Client: The target is a response regulator from the Bacteroidota/Chlorobiota group.

Its sequence: MNYEKKILLVDDDIDILEQNRILFESEGFEVAIAETSNDGYEKFLEFKPACAVIDLMMEEYDSGFVLAHKIKKHPMGKKIPVYIVTAVASQTGMQFESMTPEEQEWINADDVLNKPVVLEEIISRISDFYEKQTS

The starting nanobody: QVQLQESGGGLVQAGGSLRLSCAASGRTSRIILVGWFRQAPGKEREFVAAIIIRSGLTNYADSVKGRFTISRDNAKNTVYLQMNSLKPEDTAVYYCAAIVATGGDELEAYWGQGTQVTVSS

Predicted structure:
């Protein structure tokens, strides 16, 4: 393991945030939470997480994309995995499967994942991200 | 449903400029992102630039930073790509694409037909 267990969770649903906080804390993570894109960015700067998981569907249709963009443009944020989570069952196949890694770059996030957040999946993806950095 | 129509391509000498347009029609109120991609013969399609429609935040491929500018005119539902200091390696078919929030908080991607840009030496 080559990262601090610090995760930022951003979602406008406080019940989801508290559920996910408990799950990640049970795996030894220090967790910061935010309910909006602006608060999420402030928390990112203060908390300096090793990973961010951002709900797409906050106050605006673009809130998750805006936050991920801001994080990945910051020097600290370029070094951490940033995931956007959305309820996208009907999209997972055809349109995003046809996109290359470079085409996914315009989203400016490390992946777009399906809701609900699965703890084991996120932990595995974090580990893979940091292993690839040490190549 | 969203339809995208590119225009503004053509033949230009190295060092010259072109401005591409991507006009969106249909249910455009939920367009989140518009991007430009390009594909040269025998190469993979590659990212060029993108803009988040509501915020105006932009992202560029390293190969075009400082030469290309993406912008939007939300009243016309149009995104522009101003291409300056063009090089022969910029020769490609340029596509615009949009990510749209559809019902049920789902996302869909729509692609234009492409416009040819040819830069002669």
């Amino acid at each position: 393991m080559n990262y601090e267990k610090k995760i930022l969770l951003v979602d406008d649903d406080i019940d989801i945030l508290e559920q996910n906080r408990i799950l990640f804390e049970s795996e030894g993570f220090e967790v910061a939470i935010a309910e909006t894109s602006n608060d999420g960015y402030e928390k990112f700067l203060e908390f300096k997480p090793a990973c961010a998981v951002i709900d797409l569907m906050m106050e605006e249709y673009d809130s998750g994309f805006v936050l991920a963009h801001k994080i990945k443009k910051h020097p600290m944020g370029k070094k951490i995995p940033v995931y956007i989570v959305t309820a996208v069952a009907s999209q997972t196949g055809m349109q995003f499967e046809s996109m290359t890694p470079e085409e996914q770059e315009w989203i400016n996030a490390d992946d777009v994942l399906n809701k609900p957040v699965v703890l084991e999946e996120i932990i595995s993806r974090i580990s893979d991200f940091y292993e690839k950095q040490t190549s | 449903q969203v339809q995208l129509q590119e225009s503004g391509g053509g033949l230009v000498q190295a060092g010259g400029s072109l401005r591409l347009s991507c006009a969106a029609s249909g249910r455009t109120s939920r367009i989140i992102l518009v991007g430009w991609f390009r594909q040269a013969p025998g190469k993979e399609r590659e990212f060029v630039a993108a803009i988040i429609i509501r915020s105006g935040l932009t992202n560029y491929a390293d190969s075009v930073k400082g030469r290309f500018t993406i912008s939007r005119d939300n009243a016309k539902n149009t995104v522009y790509l101003q291409m300056n200091s063009l090089k022969p390696e910029d020769t490609a078919v340029y596509y615009c694409a949009a990510i749209v929030a559809t019902g049920g908080d789902e996302l869909e991607a729509y692609w234009g037909q492409g416009t040819q840009v040819t830069v002669s030496s």

What is the site like?

Consultant: The target presents Phe65 and Trp106 on helices and Leu56, Met57, Tyr61 and Phe96 on loops, with charged residues alongside. Every structure and outcome here is computed, so the effects are plausible but unconfirmed by measurement.

Client: What about mutating the binder's aspartate 105 to tyrosine and leucine 107 to phenylalanine, both in CDR3?

Consultant: That is predicted to be harmful. Asp105 originally meets target Met57 and Thr86, while Leu107 nestles against target Leu56, Phe65 and Phe96. The rings may be too bulky, but this candidate has no reliable placement to inspect.

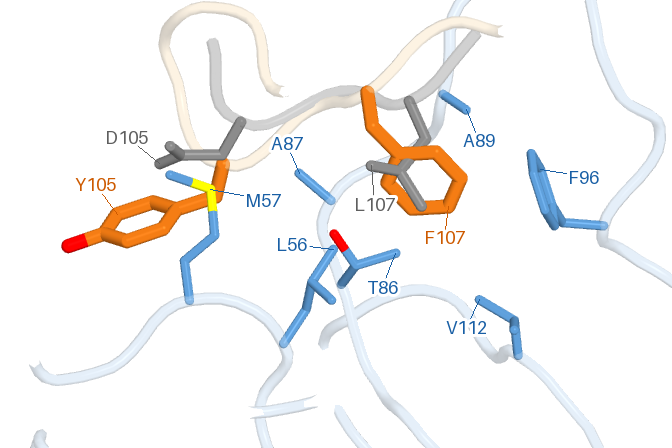
Aspartate 105 to tyrosine and leucine 107 to phenylalanine near target Leu56, Met57 and Phe96, with old side chains gray, new ones orange and target residues blue. Throughout, dashed lines are the polar contacts of just the one model drawn; the description keeps to bonds found in a majority of the models.

Client: Alanine 50 to leucine and leucine 57 to phenylalanine, in CDR2?

Consultant: Very harmful, by prediction. Ala50 lies against target Trp106, and Leu57 against target His69 and Lys70. The new arrangement is uncertain, though crowding at either spot could be responsible.

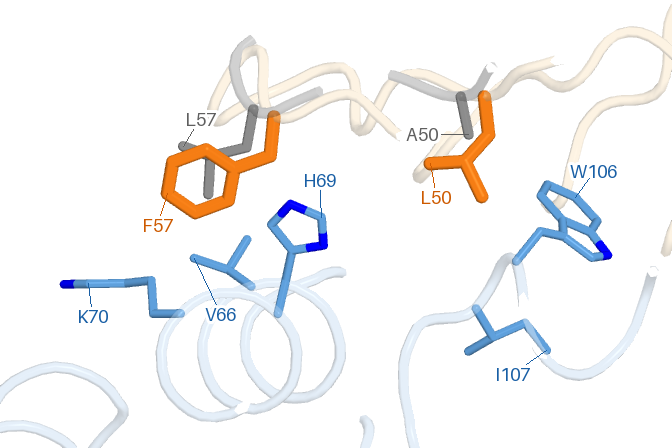
Alanine 50 to leucine and leucine 57 to phenylalanine, with target His69, Lys70 and Trp106.

Client: Isoleucine 32 to lysine in CDR1, with serine 55 to threonine in CDR2?

Consultant: This pair is predicted to be very harmful, leaving no dependable fit. Ile32 rests on target Tyr61, Asp62 and Phe65, whereas Ser55 only grazes the surface. Lysine may put a charge where hydrophobic packing is needed.

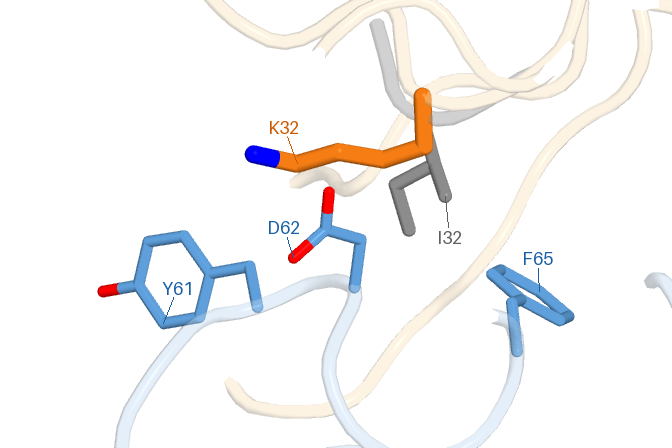
Isoleucine 32 to lysine beside target Tyr61, Asp62 and Phe65.

Client: Alanine 97 to glycine and leucine 107 to serine, in CDR3?

Consultant: Expect severe harm. The binder cannot be placed with confidence. Both mutations remove nonpolar carbon, probably depriving target Trp106 of Ala97's support and leaving the patch around target Phe96 unfilled.

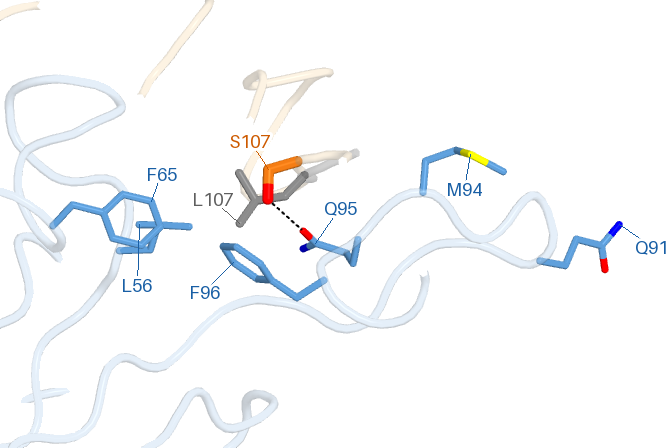
Leucine 107 to serine near target Leu56, Phe65 and Phe96.

Client: Glycine 35 to leucine, in CDR1?

Consultant: On its own, it is predicted to be very harmful. Gly35 just brushes target Trp106, and leucine yields no trustworthy complex, suggesting there is little room for a side chain.

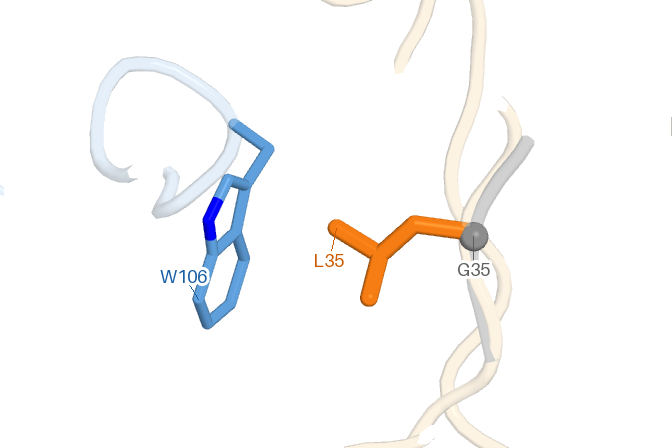
Glycine 35 to leucine beside target Trp106.

Client: Leucine 33 to histidine in CDR1, with glutamate 108 to glycine in CDR3?

Consultant: This candidate is predicted to be helpful and replaces the starting design as the current lead. Leu33 touched only target Phe65. His33 keeps that contact, reaches target Trp106 and Ile107, and hydrogen-bonds to the tryptophan, as a flat, polar ring can. Gly108 skims target Thr92, where glutamate had no steady partner. Histidine looks the likelier contributor, but the mutations come together.

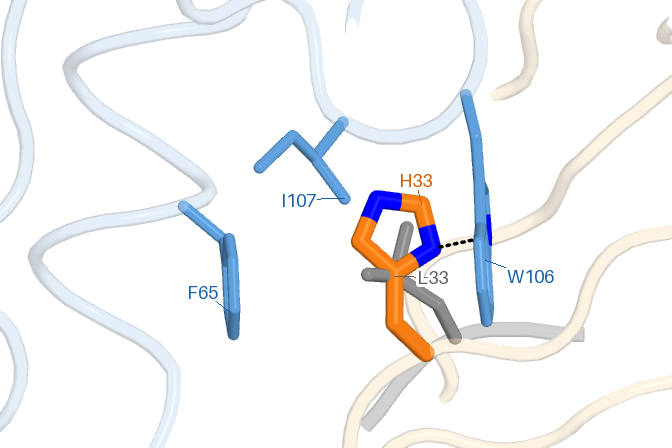
Leucine 33 to histidine with target Phe65, Trp106 and Ile107.

Client: Alanine 101 to leucine and glycine 108 to aspartate, in CDR3?

Consultant: They are predicted to be helpful, and both join His33 in the current lead. Leucine settles onto target Met57 and Tyr61, which alanine scarcely reached, and Asp108 hydrogen-bonds to target Ser90. Either the extra hydrophobic cover or the polar link could account for the gain.

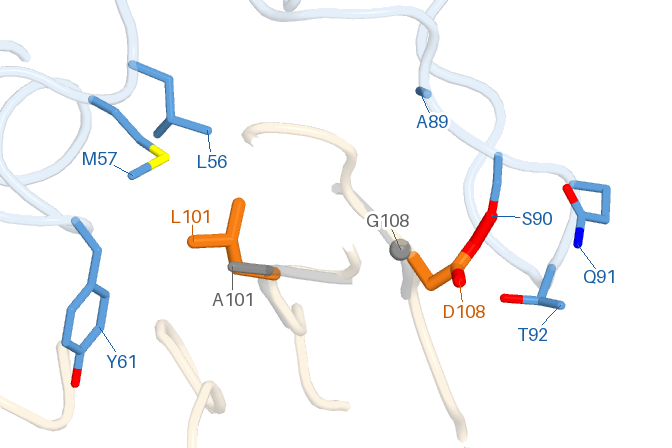
Alanine 101 to leucine and glycine 108 to aspartate, with target Met57, Tyr61 and Ser90.

Client: Aspartate 105 to asparagine and aspartate 108 to proline, in the same loop?

Consultant: The predicted harm is large. Asn105 avoids a like charge near target Asp55 and still bonds to the backbone of target Ala87, but loses target Met57 and Thr86. Proline gives up the bond to target Ser90 and may also constrain the loop.

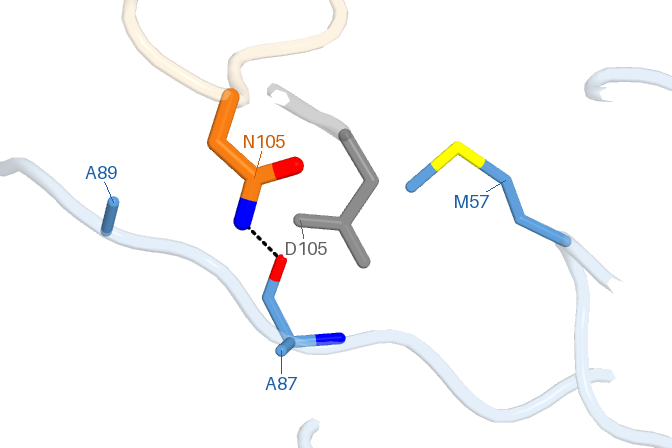
Aspartate 105 to asparagine near target Met57 and Ala87, with the old binder overlaid on the new pose.

Client: Alanine 109 to serine, further along CDR3?

Consultant: It is predicted to be harmful. Ala109 leans on target Met94 and shares a backbone hydrogen bond with target Thr92. Serine loses the bond and hardly meets the methionine, perhaps because a hydroxyl suits that greasy neighbor poorly.

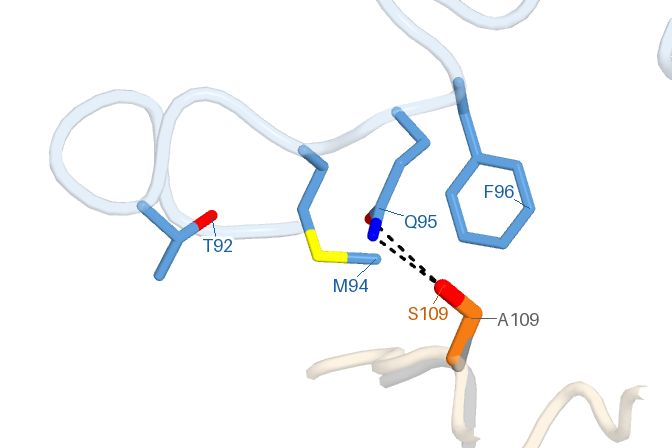
Alanine 109 to serine near target Thr92 and Met94.

Client: Histidine 33 to isoleucine in CDR1, plus glutamate 106 to leucine in CDR3?

Consultant: Harmful, the prediction says. Ile33 retains only target Phe65, as the original leucine did, which supports a role for histidine's ring and hydrogen bond. Leu106 merely trades faint contacts with target Thr86 and Val88 for one with target Ala89.

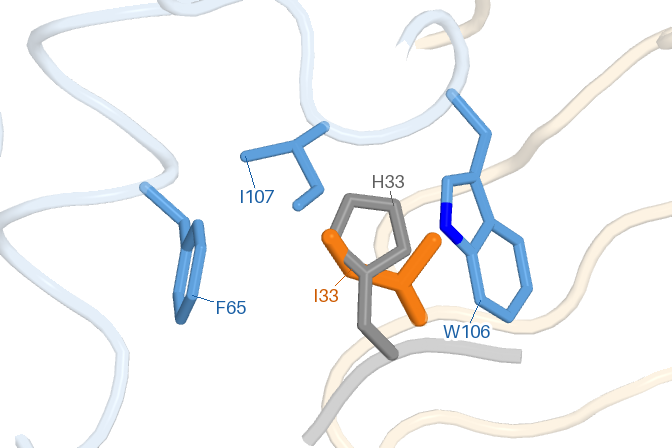
Histidine 33 to isoleucine with target Phe65, Trp106 and Ile107.

Client: Arginine 54 to phenylalanine in CDR2, with leucine 107 to phenylalanine in CDR3?

Consultant: Together they are predicted to be very harmful. Arginine's salt bridge to target Asp62 disappears. Phe107 keeps target Leu56 but exchanges target Phe65 and Phe96 for Thr86, Met94 and Val112, losing a backbone bond to target Ser90. Either disruption could matter.

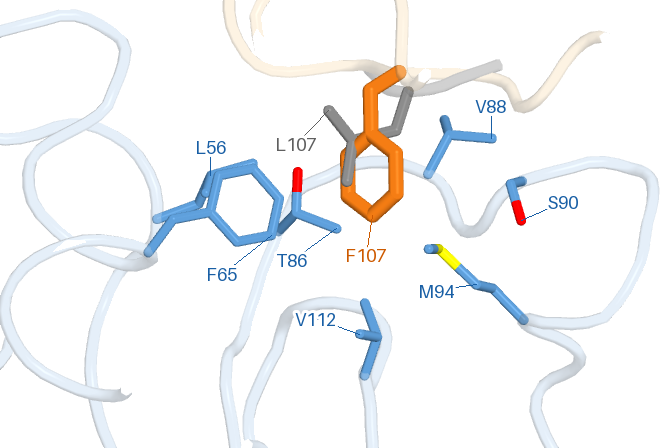
Leucine 107 to phenylalanine among target Leu56, Phe65, Met94 and Val112.

Client: Valine 34 to isoleucine, in CDR1?

Consultant: The expected effect is harmful. Both side chains only graze target Trp106, so direct contacts don't explain it. Elsewhere the binder gains contact with target Tyr61 and loses some with Asp62 and Val66, possibly because its loops shift.

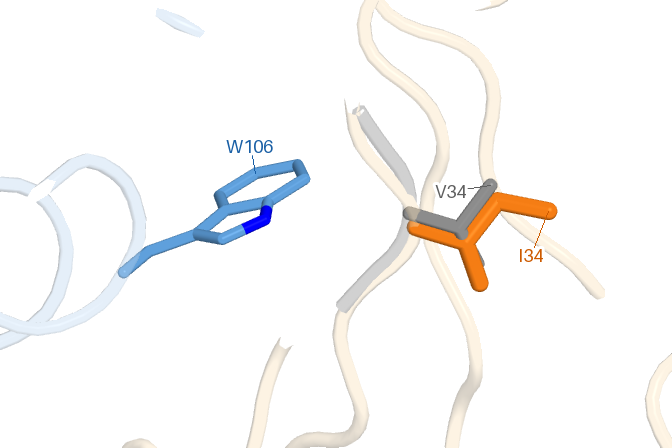
Valine 34 to isoleucine near target Trp106.

Client: Asparagine 59 to phenylalanine, in CDR2?

Consultant: That is predicted to be highly harmful. Asn59 hydrogen-bonds to target Lys73 and the backbone of target Glu105. A phenyl ring can do neither, which may be why no convincing complex emerges.

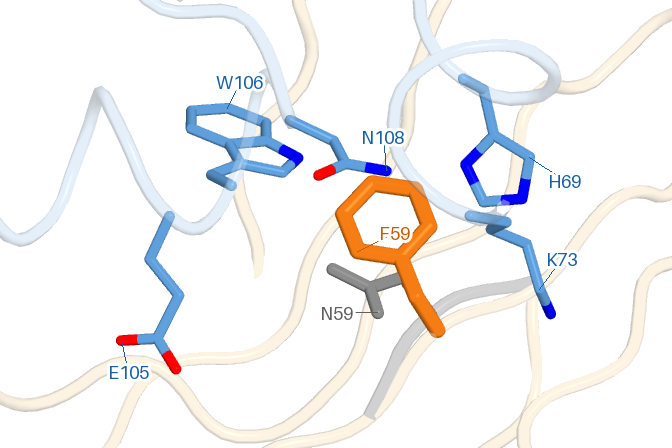
Asparagine 59 to phenylalanine near target Lys73 and Glu105.

Client: Leucine 57 to tyrosine in CDR2, and aspartate 108 to threonine in CDR3?

Consultant: This candidate comes out as very harmful in the prediction. Tyr57 keeps target Val66 and His69 and adds Lys70, but Thr108 loses the bond to target Ser90, and binder Ile99 leaves target Phe65. Those losses may outweigh the added contact, though neither mutation is isolated.

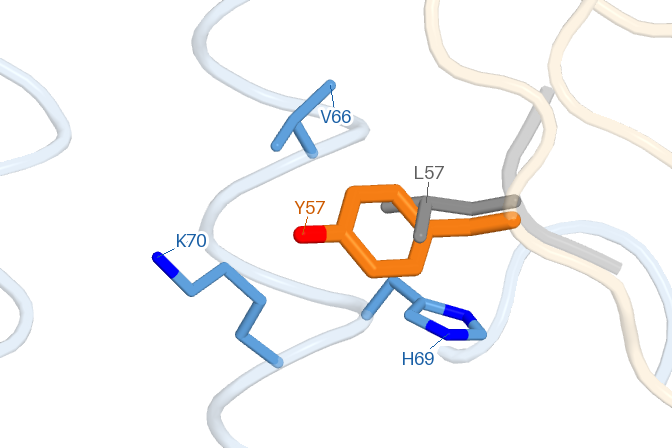
Leucine 57 to tyrosine with target Val66, His69 and Lys70.

Client: Glutamate 106 to valine, in CDR3?

Consultant: It is predicted to be very helpful and enters the current lead. Val106 sits against target Val88, which glutamate hardly touched. Binder Leu107 also gains target Ala89, and binder Ile99 gains target Phe96, although CDR2 sheds some contacts. Leucine here made no such contact with target Val88, so valine's short, branched shape may matter beyond its hydrophobicity.

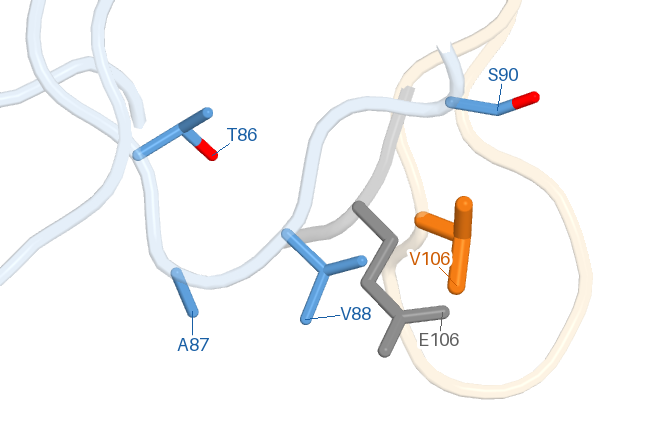
Glutamate 106 to valine near target Thr86 and Val88.

Client: Which design is best overall?

Consultant: That candidate, carrying His33, Leu101, Val106 and Asp108. It is predicted to be far better than the start, with a confidently modelled interface.

Its sequence: QVQLQESGGGLVQAGGSLRLSCAASGRTSRIIHVGWFRQAPGKEREFVAAIIIRSGLTNYADSVKGRFTISRDNAKNTVYLQMNSLKPEDTAVYYCAAIVLTGGDVLDAYWGQGTQVTVSS

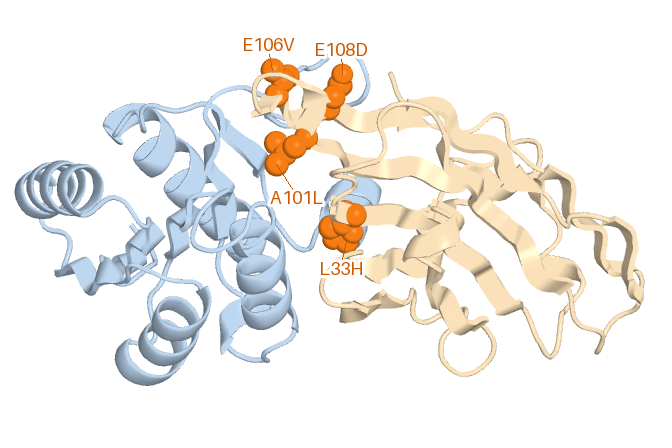
The whole final complex, with the target pale blue, the binder pale orange and side chains that differ from the start as orange spheres.

Client: What does this target want from a binder?

Consultant: Around target Trp106, the predictions favor small residues at binder positions 35, 50 and 97, with histidine at 33 to pack and hydrogen-bond. They favor aliphatic side chains on the hydrophobic surfaces: binder Ile32 and Leu101 at target Tyr61, Ile99 and Leu107 at target Phe65 and Phe96, Val106 at target Val88, and Ala109 at target Met94. The preferred polar partners are binder Arg54 for target Asp62, Asn59 for target Lys73, and Asp108 beside target Ser90.

They argue against extra bulk at binder positions 34 and 35, phenylalanine at 59 and serine at 109. Replacing binder Asp105 or Leu107, or putting a charge at 32, also looks unfavorable, though that evidence comes only from paired mutations.